Residue replacements in a nanobody against a head decoration protein

The target is the head decoration protein of an unclassified Anaerocolumna.

Target sequence (possibly a single domain): MAEVLFHKESEFTPDSLIVSTKIGLITKGAKLAPKQGILKRGSLIGKAADSLYYLTGTKVSDVPTGVTGVLTDDTDTGEATATDPVVTTQYITGDFNRDALYVHETVNLEDYEDELRKLGIFMQNTIN

Starting nanobody (numbered sequentially, not by an antibody scheme): EVQLVESGGGLVQAGGSLRLSCVASGITLVSFGLAWYRQPPGNERDWVATIFLKKSYYADSVKGRFTVSRDNAKNTLYLQMNSLEPEDTATYYCWDQNRDIWGQGTLVTVSS

Co-folded model of the target and the binder:
Amino acid sequence: MAEVLFHKESEFTPDSLIVSTKIGLITKGAKLAPKQGILKRGSLIGKAADSLYYLTGTKVSDVPTGVTGVLTDDTDTGEATATDPVVTTQYITGDFNRDALYVHETVNLEDYEDELRKLGIFMQNTIN
Amino acid sequence: EVQLVESGGGLVQAGGSLRLSCVASGITLVSFGLAWYRQPPGNERDWVATIFLKKSYYADSVKGRFTVSRDNAKNTLYLQMNSLEPEDTATYYCWDQNRDIWGQGTLVTVSS
């Protein structure tokens, strides 16, 4: 019989974002614009023309922000009074749990899947 | 080598039309944040048009006159410019926002 039993509530997984490391995780710096609140690890982000990074789909001067990568860490960009950008990192490629990816509320994530694949960002289900 | 190469610029009379092309090599264009920008002589680079997924977005100054589109088979982004005005004189750049890659630009001069 199984020797090791852990009494755990479900949902205590160490990392729900990265499904596999078979695809090398390559990171790049990202300077997030202020006033976006707390952006979660797993947020899709992109660079706008002001050279700052925003949650994908955020409109900057009426232009929605695309995708450059996936935010590596929860990052507090501050509230309405924040003025300073926040330096962080993004995965520019990887194999990710689709349920742990986030975008701006105006965006349907499933509309991105084929295009994300062309960028090397793979959305997977967490089965088994 | 990854490149974006613009072409189709030139000298045109006011009221005329031009079609700009931006051909990508070394990458496949995706429909996030594919954009045209322009830099008038002595000025900052201004946004012109963007494709985001299935929607197109335009600066107010070009709405109704310019159309952005793409051809996936040719890996090319287009800007159709109609009813050109002298104020449209600029170097036009394409931008793949997703990879943060700019083209080298193509000059459009609109004479009155």

All structures and outcomes below come from computation, not from binding measurements.

1. S31N, in CDR1, is predicted to diminish binding relative to the starting nanobody, which remains the template (the best design so far). Binder Ser31 hydrogen-bonds to the target's helical Glu115 through its backbone and its side chain. Asn31 keeps the backbone bond, but its longer side chain merely rests against the glutamate, and binder Phe32 loses contact with target Leu116. Either loss could explain the decline.

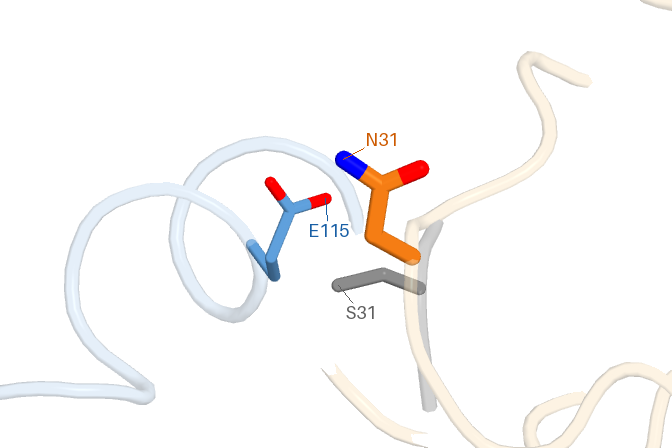
S31N beside target Glu115, with the old side chain gray, the new one orange and the target blue. Each close-up shows one of several predicted models, with close polar atoms joined by dashes; the text follows the consensus of the predictions, so the two can differ.

2. N98L with D100N, both in CDR3, is predicted to be severely damaging. In the template, Asn98 hydrogen-bonds to the backbone of target Val67, and Asp100 forms a salt bridge with target Lys47. The mutant cannot be placed reliably on the target. Leucine has no side-chain amide and asparagine has no charge, so either replacement may remove a polar anchor.

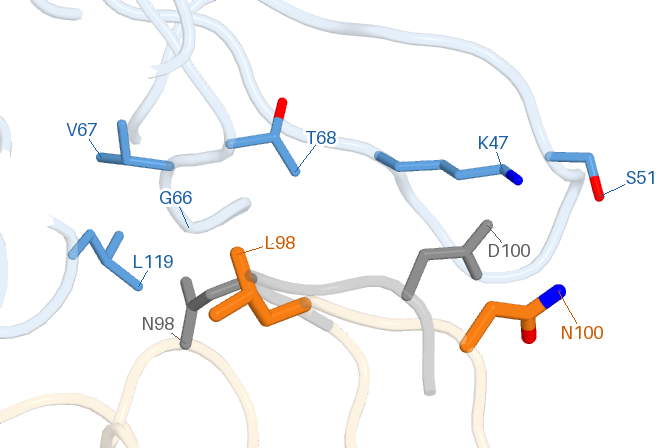
N98L and D100N near target Lys47, Val67 and Leu119.

3. With T28R and F32R in CDR1, predicted affinity falls steeply. Binder Thr28 lies against target Lys118, while Phe32 sits among target Val67, Tyr112, Glu115 and Leu116. No dependable complex emerges for the mutant. Burying a charge in this largely nonpolar site is probably costly, although the effects of the two arginines cannot be separated.

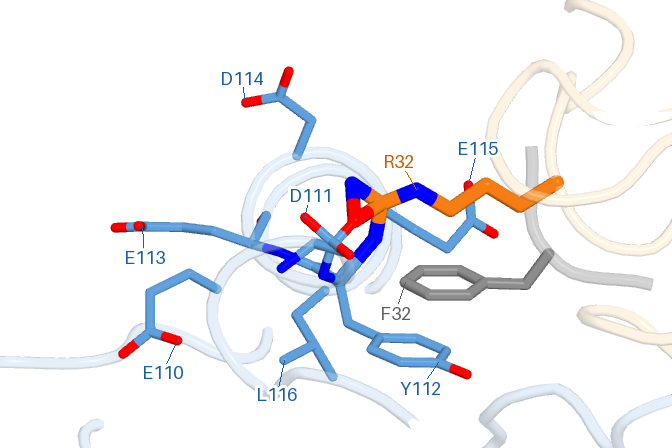
F32R beside target Tyr112, Glu115 and Leu116.

4. D100E, in CDR3, is expected to hurt considerably. Like the aspartate, the longer Glu100 forms a salt bridge with target Lys47, and it adds a bridge to target Lys28 and a hydrogen bond to target Tyr53. Elsewhere, binder Phe32 gains target Gly66 and binder Trp95 loses target Ala49. These contacts do not explain so large a decline.

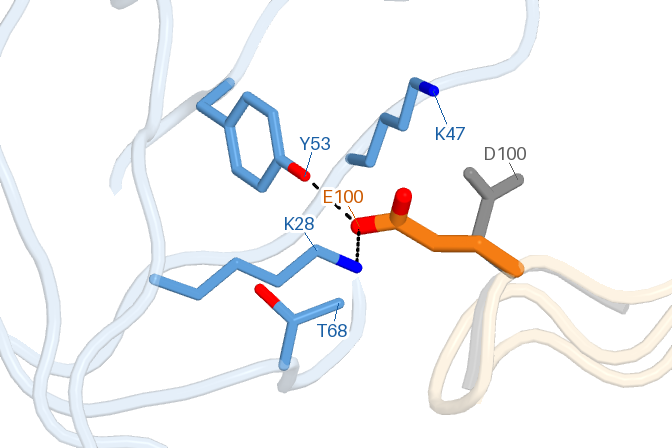
D100E with target Lys28, Lys47 and Tyr53.

5. F32R in CDR1 with F52Y in CDR2 is predicted to diminish binding greatly. The template's Phe32 occupies the site around target Val67 and Leu116, and its Phe52 covers target Gly57, Pro64, Thr65 and Gly66. The mutant's binding mode is uncertain. Arg32 is a suspect shared with mutant 3, but the added hydroxyl of Tyr52 may also matter.

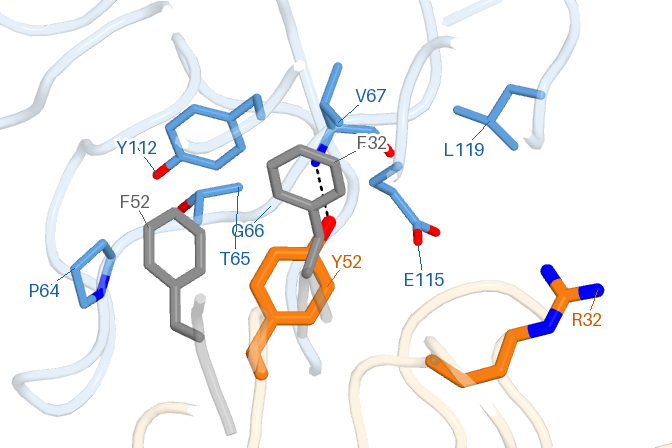
F32R and F52Y near target Pro64, Gly66, Val67 and Tyr112.

6. R99S, in CDR3, is predicted to be damaging. Binder Arg99 hydrogen-bonds to the backbone of target Lys118, whereas serine, probably too short to reach, makes no persistent contact. Neighbouring Asn98 also loses its packing against target Val67. New contacts from binder Phe32 to target Gly66 and from binder Leu53 to target Asp111 apparently do not compensate.

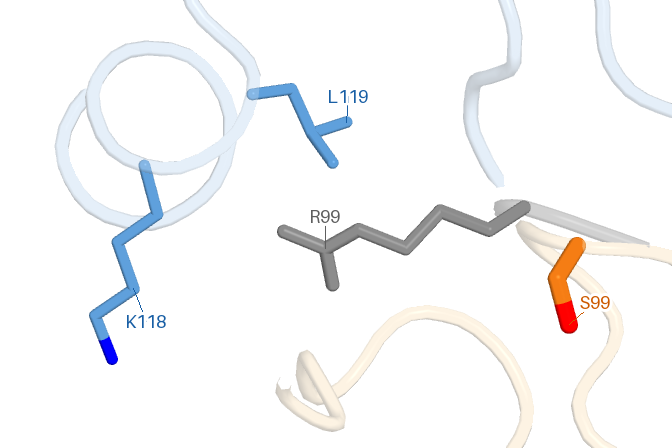
R99S beside target Lys118 and Leu119.

7. When F32M in CDR1 accompanies Q97L in CDR3, predicted affinity falls. Met32 retains the phenylalanine's partners and adds target Leu119. However, binder Gln97 hydrogen-bonds to the backbone of target Lys47 and Gly66, while Leu97 only grazes target Lys47 and Thr68. The lost bonds are a plausible cause, though neither replacement is tested alone.

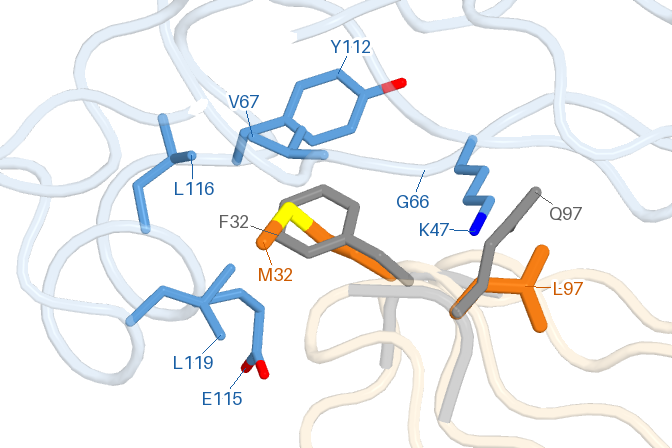
F32M and Q97L with target Lys47, Gly66, Val67 and Leu119.

8. S31N with F32L, both in CDR1, is predicted to boost binding. Leu32 keeps the contacts with target Val67, Tyr112, Glu115 and Leu116 and gains a backbone-to-backbone hydrogen bond with Val67. Asn31 again gives up the side-chain bond to target Glu115. Binder Phe52 trades target Thr65 for Val67, and binder Leu53 reaches target Asp111, while CDR3 loses Asn98's packing against target Val67 and Arg99's bond to target Lys118. Because S31N alone is unfavorable, F32L is the likelier source of the gain, perhaps because a compact, branched side chain lets the backbones meet. Both replacements enter the template.

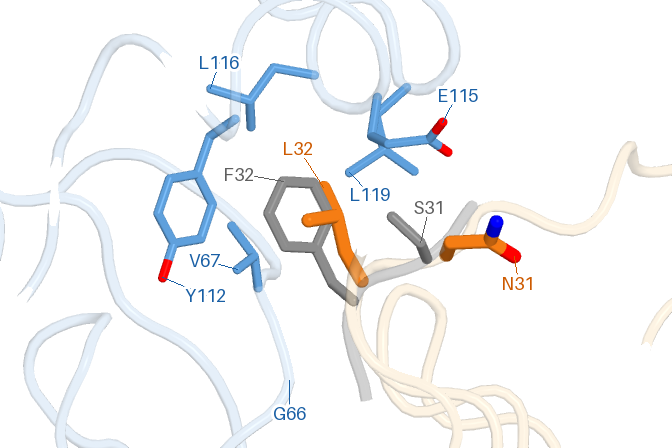
S31N and F32L with target Val67, Tyr112, Glu115 and Leu116.

9. With F52L and L53V in CDR2, predicted affinity rises. Leu52 keeps target Pro64, Gly66 and Tyr112 but releases Val67, and Val53 retains target Asp111 and Tyr112. Binder Lys54 gains a salt bridge with target Asp111, although binder Val30, Leu32 and Thr50 lose contact with target Glu115, Tyr112 and Val63, respectively. Together, the smaller side chains may let the loop settle so that the charges pair. Both are carried forward.

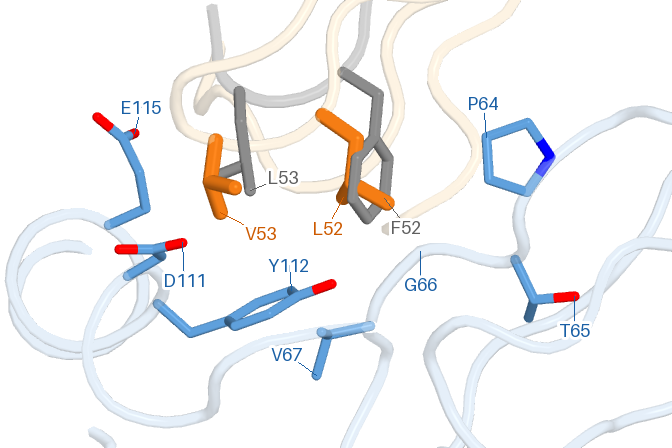
F52L and L53V with target Pro64, Gly66, Asp111 and Tyr112.

10. L32M in CDR1 with D100E in CDR3 is expected to hurt badly. The template's Leu32 bonds to the backbone of target Val67 and its Asp100 pairs with target Lys47, but the mutant yields no trustworthy arrangement for comparison. D100E is strongly unfavorable alone in mutant 4 and may suffice here, leaving the effect of methionine unresolved.

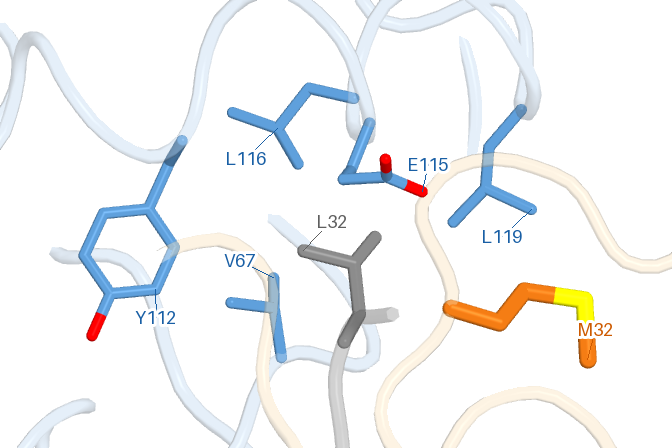
L32M laid onto the template's pose, near target Val67, Leu116 and Leu119.

11. Q97S, in CDR3, is predicted to be advantageous and joins the template. By this stage binder Gln97 has lost its original hydrogen bonds and only brushes target Lys47, Pro64, Gly66 and Thr68. Ser97 lightly touches target Lys47 and Thr68, and binder Thr50 gains contact with target Pro64. Shortening an underused side chain while keeping it polar may ease the fit, although the contacts change little.

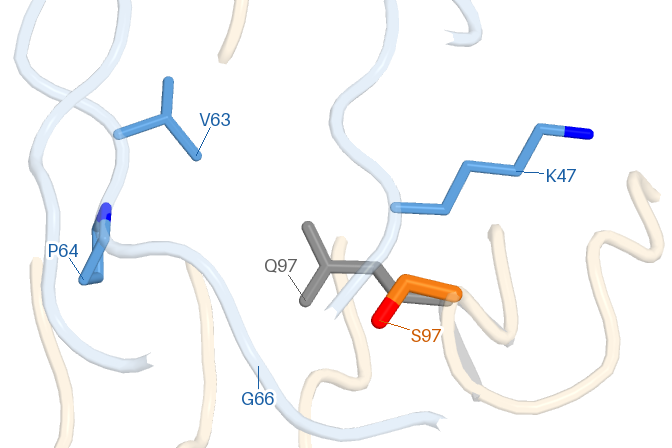
Q97S near target Lys47, Pro64 and Gly66.

12. V53Y in CDR2 with R99V in CDR3 is predicted to diminish binding sharply. Tyr53 keeps the valine's contacts with target Asp111 and Tyr112 and adds a hydrogen bond to the Asp111 backbone. Binder position 99 stays marginal, skimming target Lys28 instead of Leu119. Binder Trp47, Thr50 and Lys54 lose packing against target Asp62, Pro64 and Asp111, respectively, which suggests a wider disturbance that outweighs the new bond.

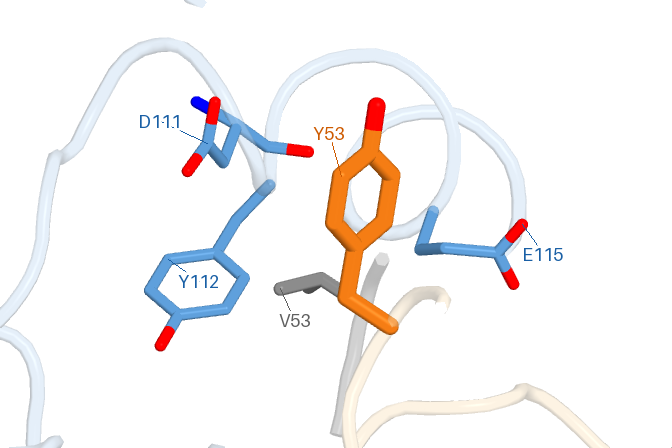
V53Y beside target Asp111, Tyr112 and Glu115.

13. L32F and S97Q restore starting residues in CDR1 and CDR3, and predicted affinity falls far below the template's. Binder Leu32 nestles among target Val67, Tyr112, Glu115, Leu116 and Leu119, whereas Ser97 is peripheral. The mutant has no well-defined docking position. The result agrees with mutants 8 and 11, and the larger residues may fit poorly alongside the altered CDR2.

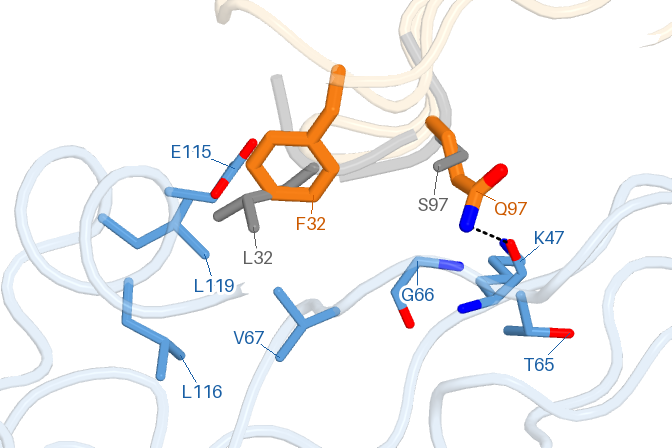
L32F and S97Q with target Lys47, Gly66, Val67 and Leu116.

14. L52T in CDR2 with S97D in CDR3 is predicted to be highly damaging. The template's Leu52 covers target Pro64, Gly66 and Tyr112, and its Ser97 lies near target Lys47 and Thr68. The mutant's complex is too uncertain to interpret. Threonine may offer too little nonpolar surface, or aspartate may be costly to strip of water despite the nearby lysine.

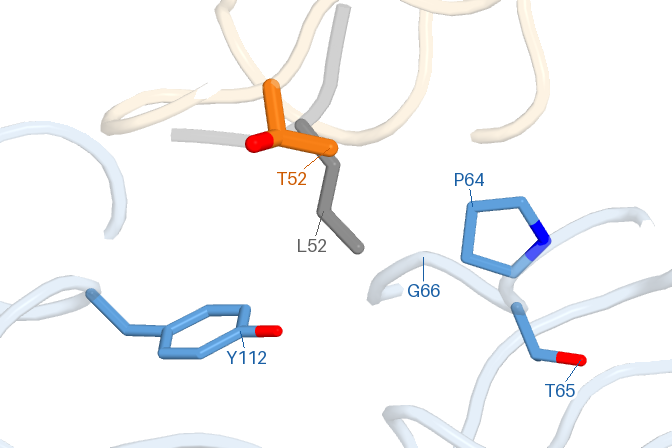
L52T superimposed on the template's pose, near target Pro64, Gly66 and Tyr112.

15. N31F with L32F, in CDR1, is expected to hurt greatly. In the template, the backbones of these residues bond to target Glu115 and Val67, respectively. No convincing placement is found for the mutant. Adjacent aromatic rings may crowd this close approach, although neither can be blamed individually.

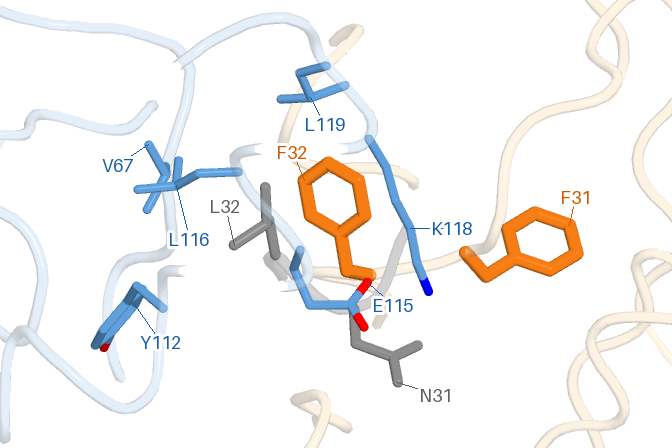
N31F and L32F overlaid on the template's pose, near target Val67, Glu115 and Lys118.

16. With L32V in CDR1 and Y57A in CDR2, predicted affinity falls steeply. Binder Leu32 spans from target Val67 to the helix bearing Leu116, and binder Tyr57 leans on target Pro64. The mutant's orientation is unresolved. Both replacements shorten a contacting side chain and may leave gaps.

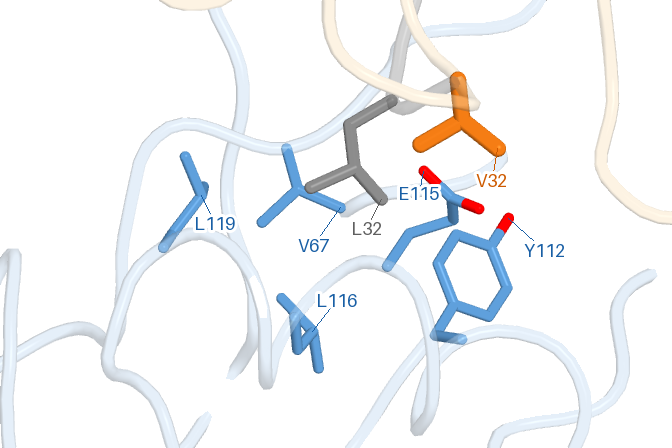
L32V laid onto the template's pose, near target Val67, Leu116 and Leu119.

The best design overall is mutant 11, which carries S31N, F32L, F52L, L53V and Q97S. It is predicted to bind far better than the starting nanobody, and its interface is modelled with confidence.

Final sequence: EVQLVESGGGLVQAGGSLRLSCVASGITLVNLGLAWYRQPPGNERDWVATILVKKSYYADSVKGRFTVSRDNAKNTLYLQMNSLEPEDTATYYCWDSNRDIWGQGTLVTVSS

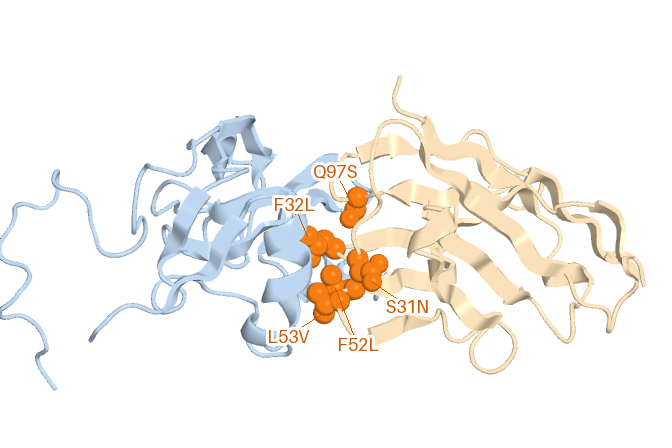
The final complex, with the target pale blue, the binder pale orange and the side chains that differ from the start as orange spheres.

The predictions favor a nonpolar centre of moderate bulk. Leucine is preferred at binder position 32, where it lies against target Tyr112, Leu116 and Leu119 and pairs its backbone with target Val67. Beside it, binder Val30 and Asn31 hold the helix bearing target Glu115 and Lys118. In CDR2, the aliphatic pair Leu52 and Val53 suits the surface from target Pro64 to Asp111 and Tyr112. The best design also retains aromatic support from binder Trp47 and Tyr57 at target Pro64, and from binder Tyr37 and Trp95 at target Ala49.

Around this centre, the favored design keeps binder Asn98 bonded to the backbone of target Val67, a small polar serine at binder position 97, and salt bridges from binder Lys54 to target Asp111 and from binder Asp100 to target Lys47. The predictions argue against glutamate at binder position 100, despite its extra contacts. On the evidence of paired replacements only, they also discourage arginine or valine at position 32, aromatic residues at 31 or 53, threonine at 52, alanine at 57, leucine or aspartate at 97, and removal of the amide at 98 or the charge at 100.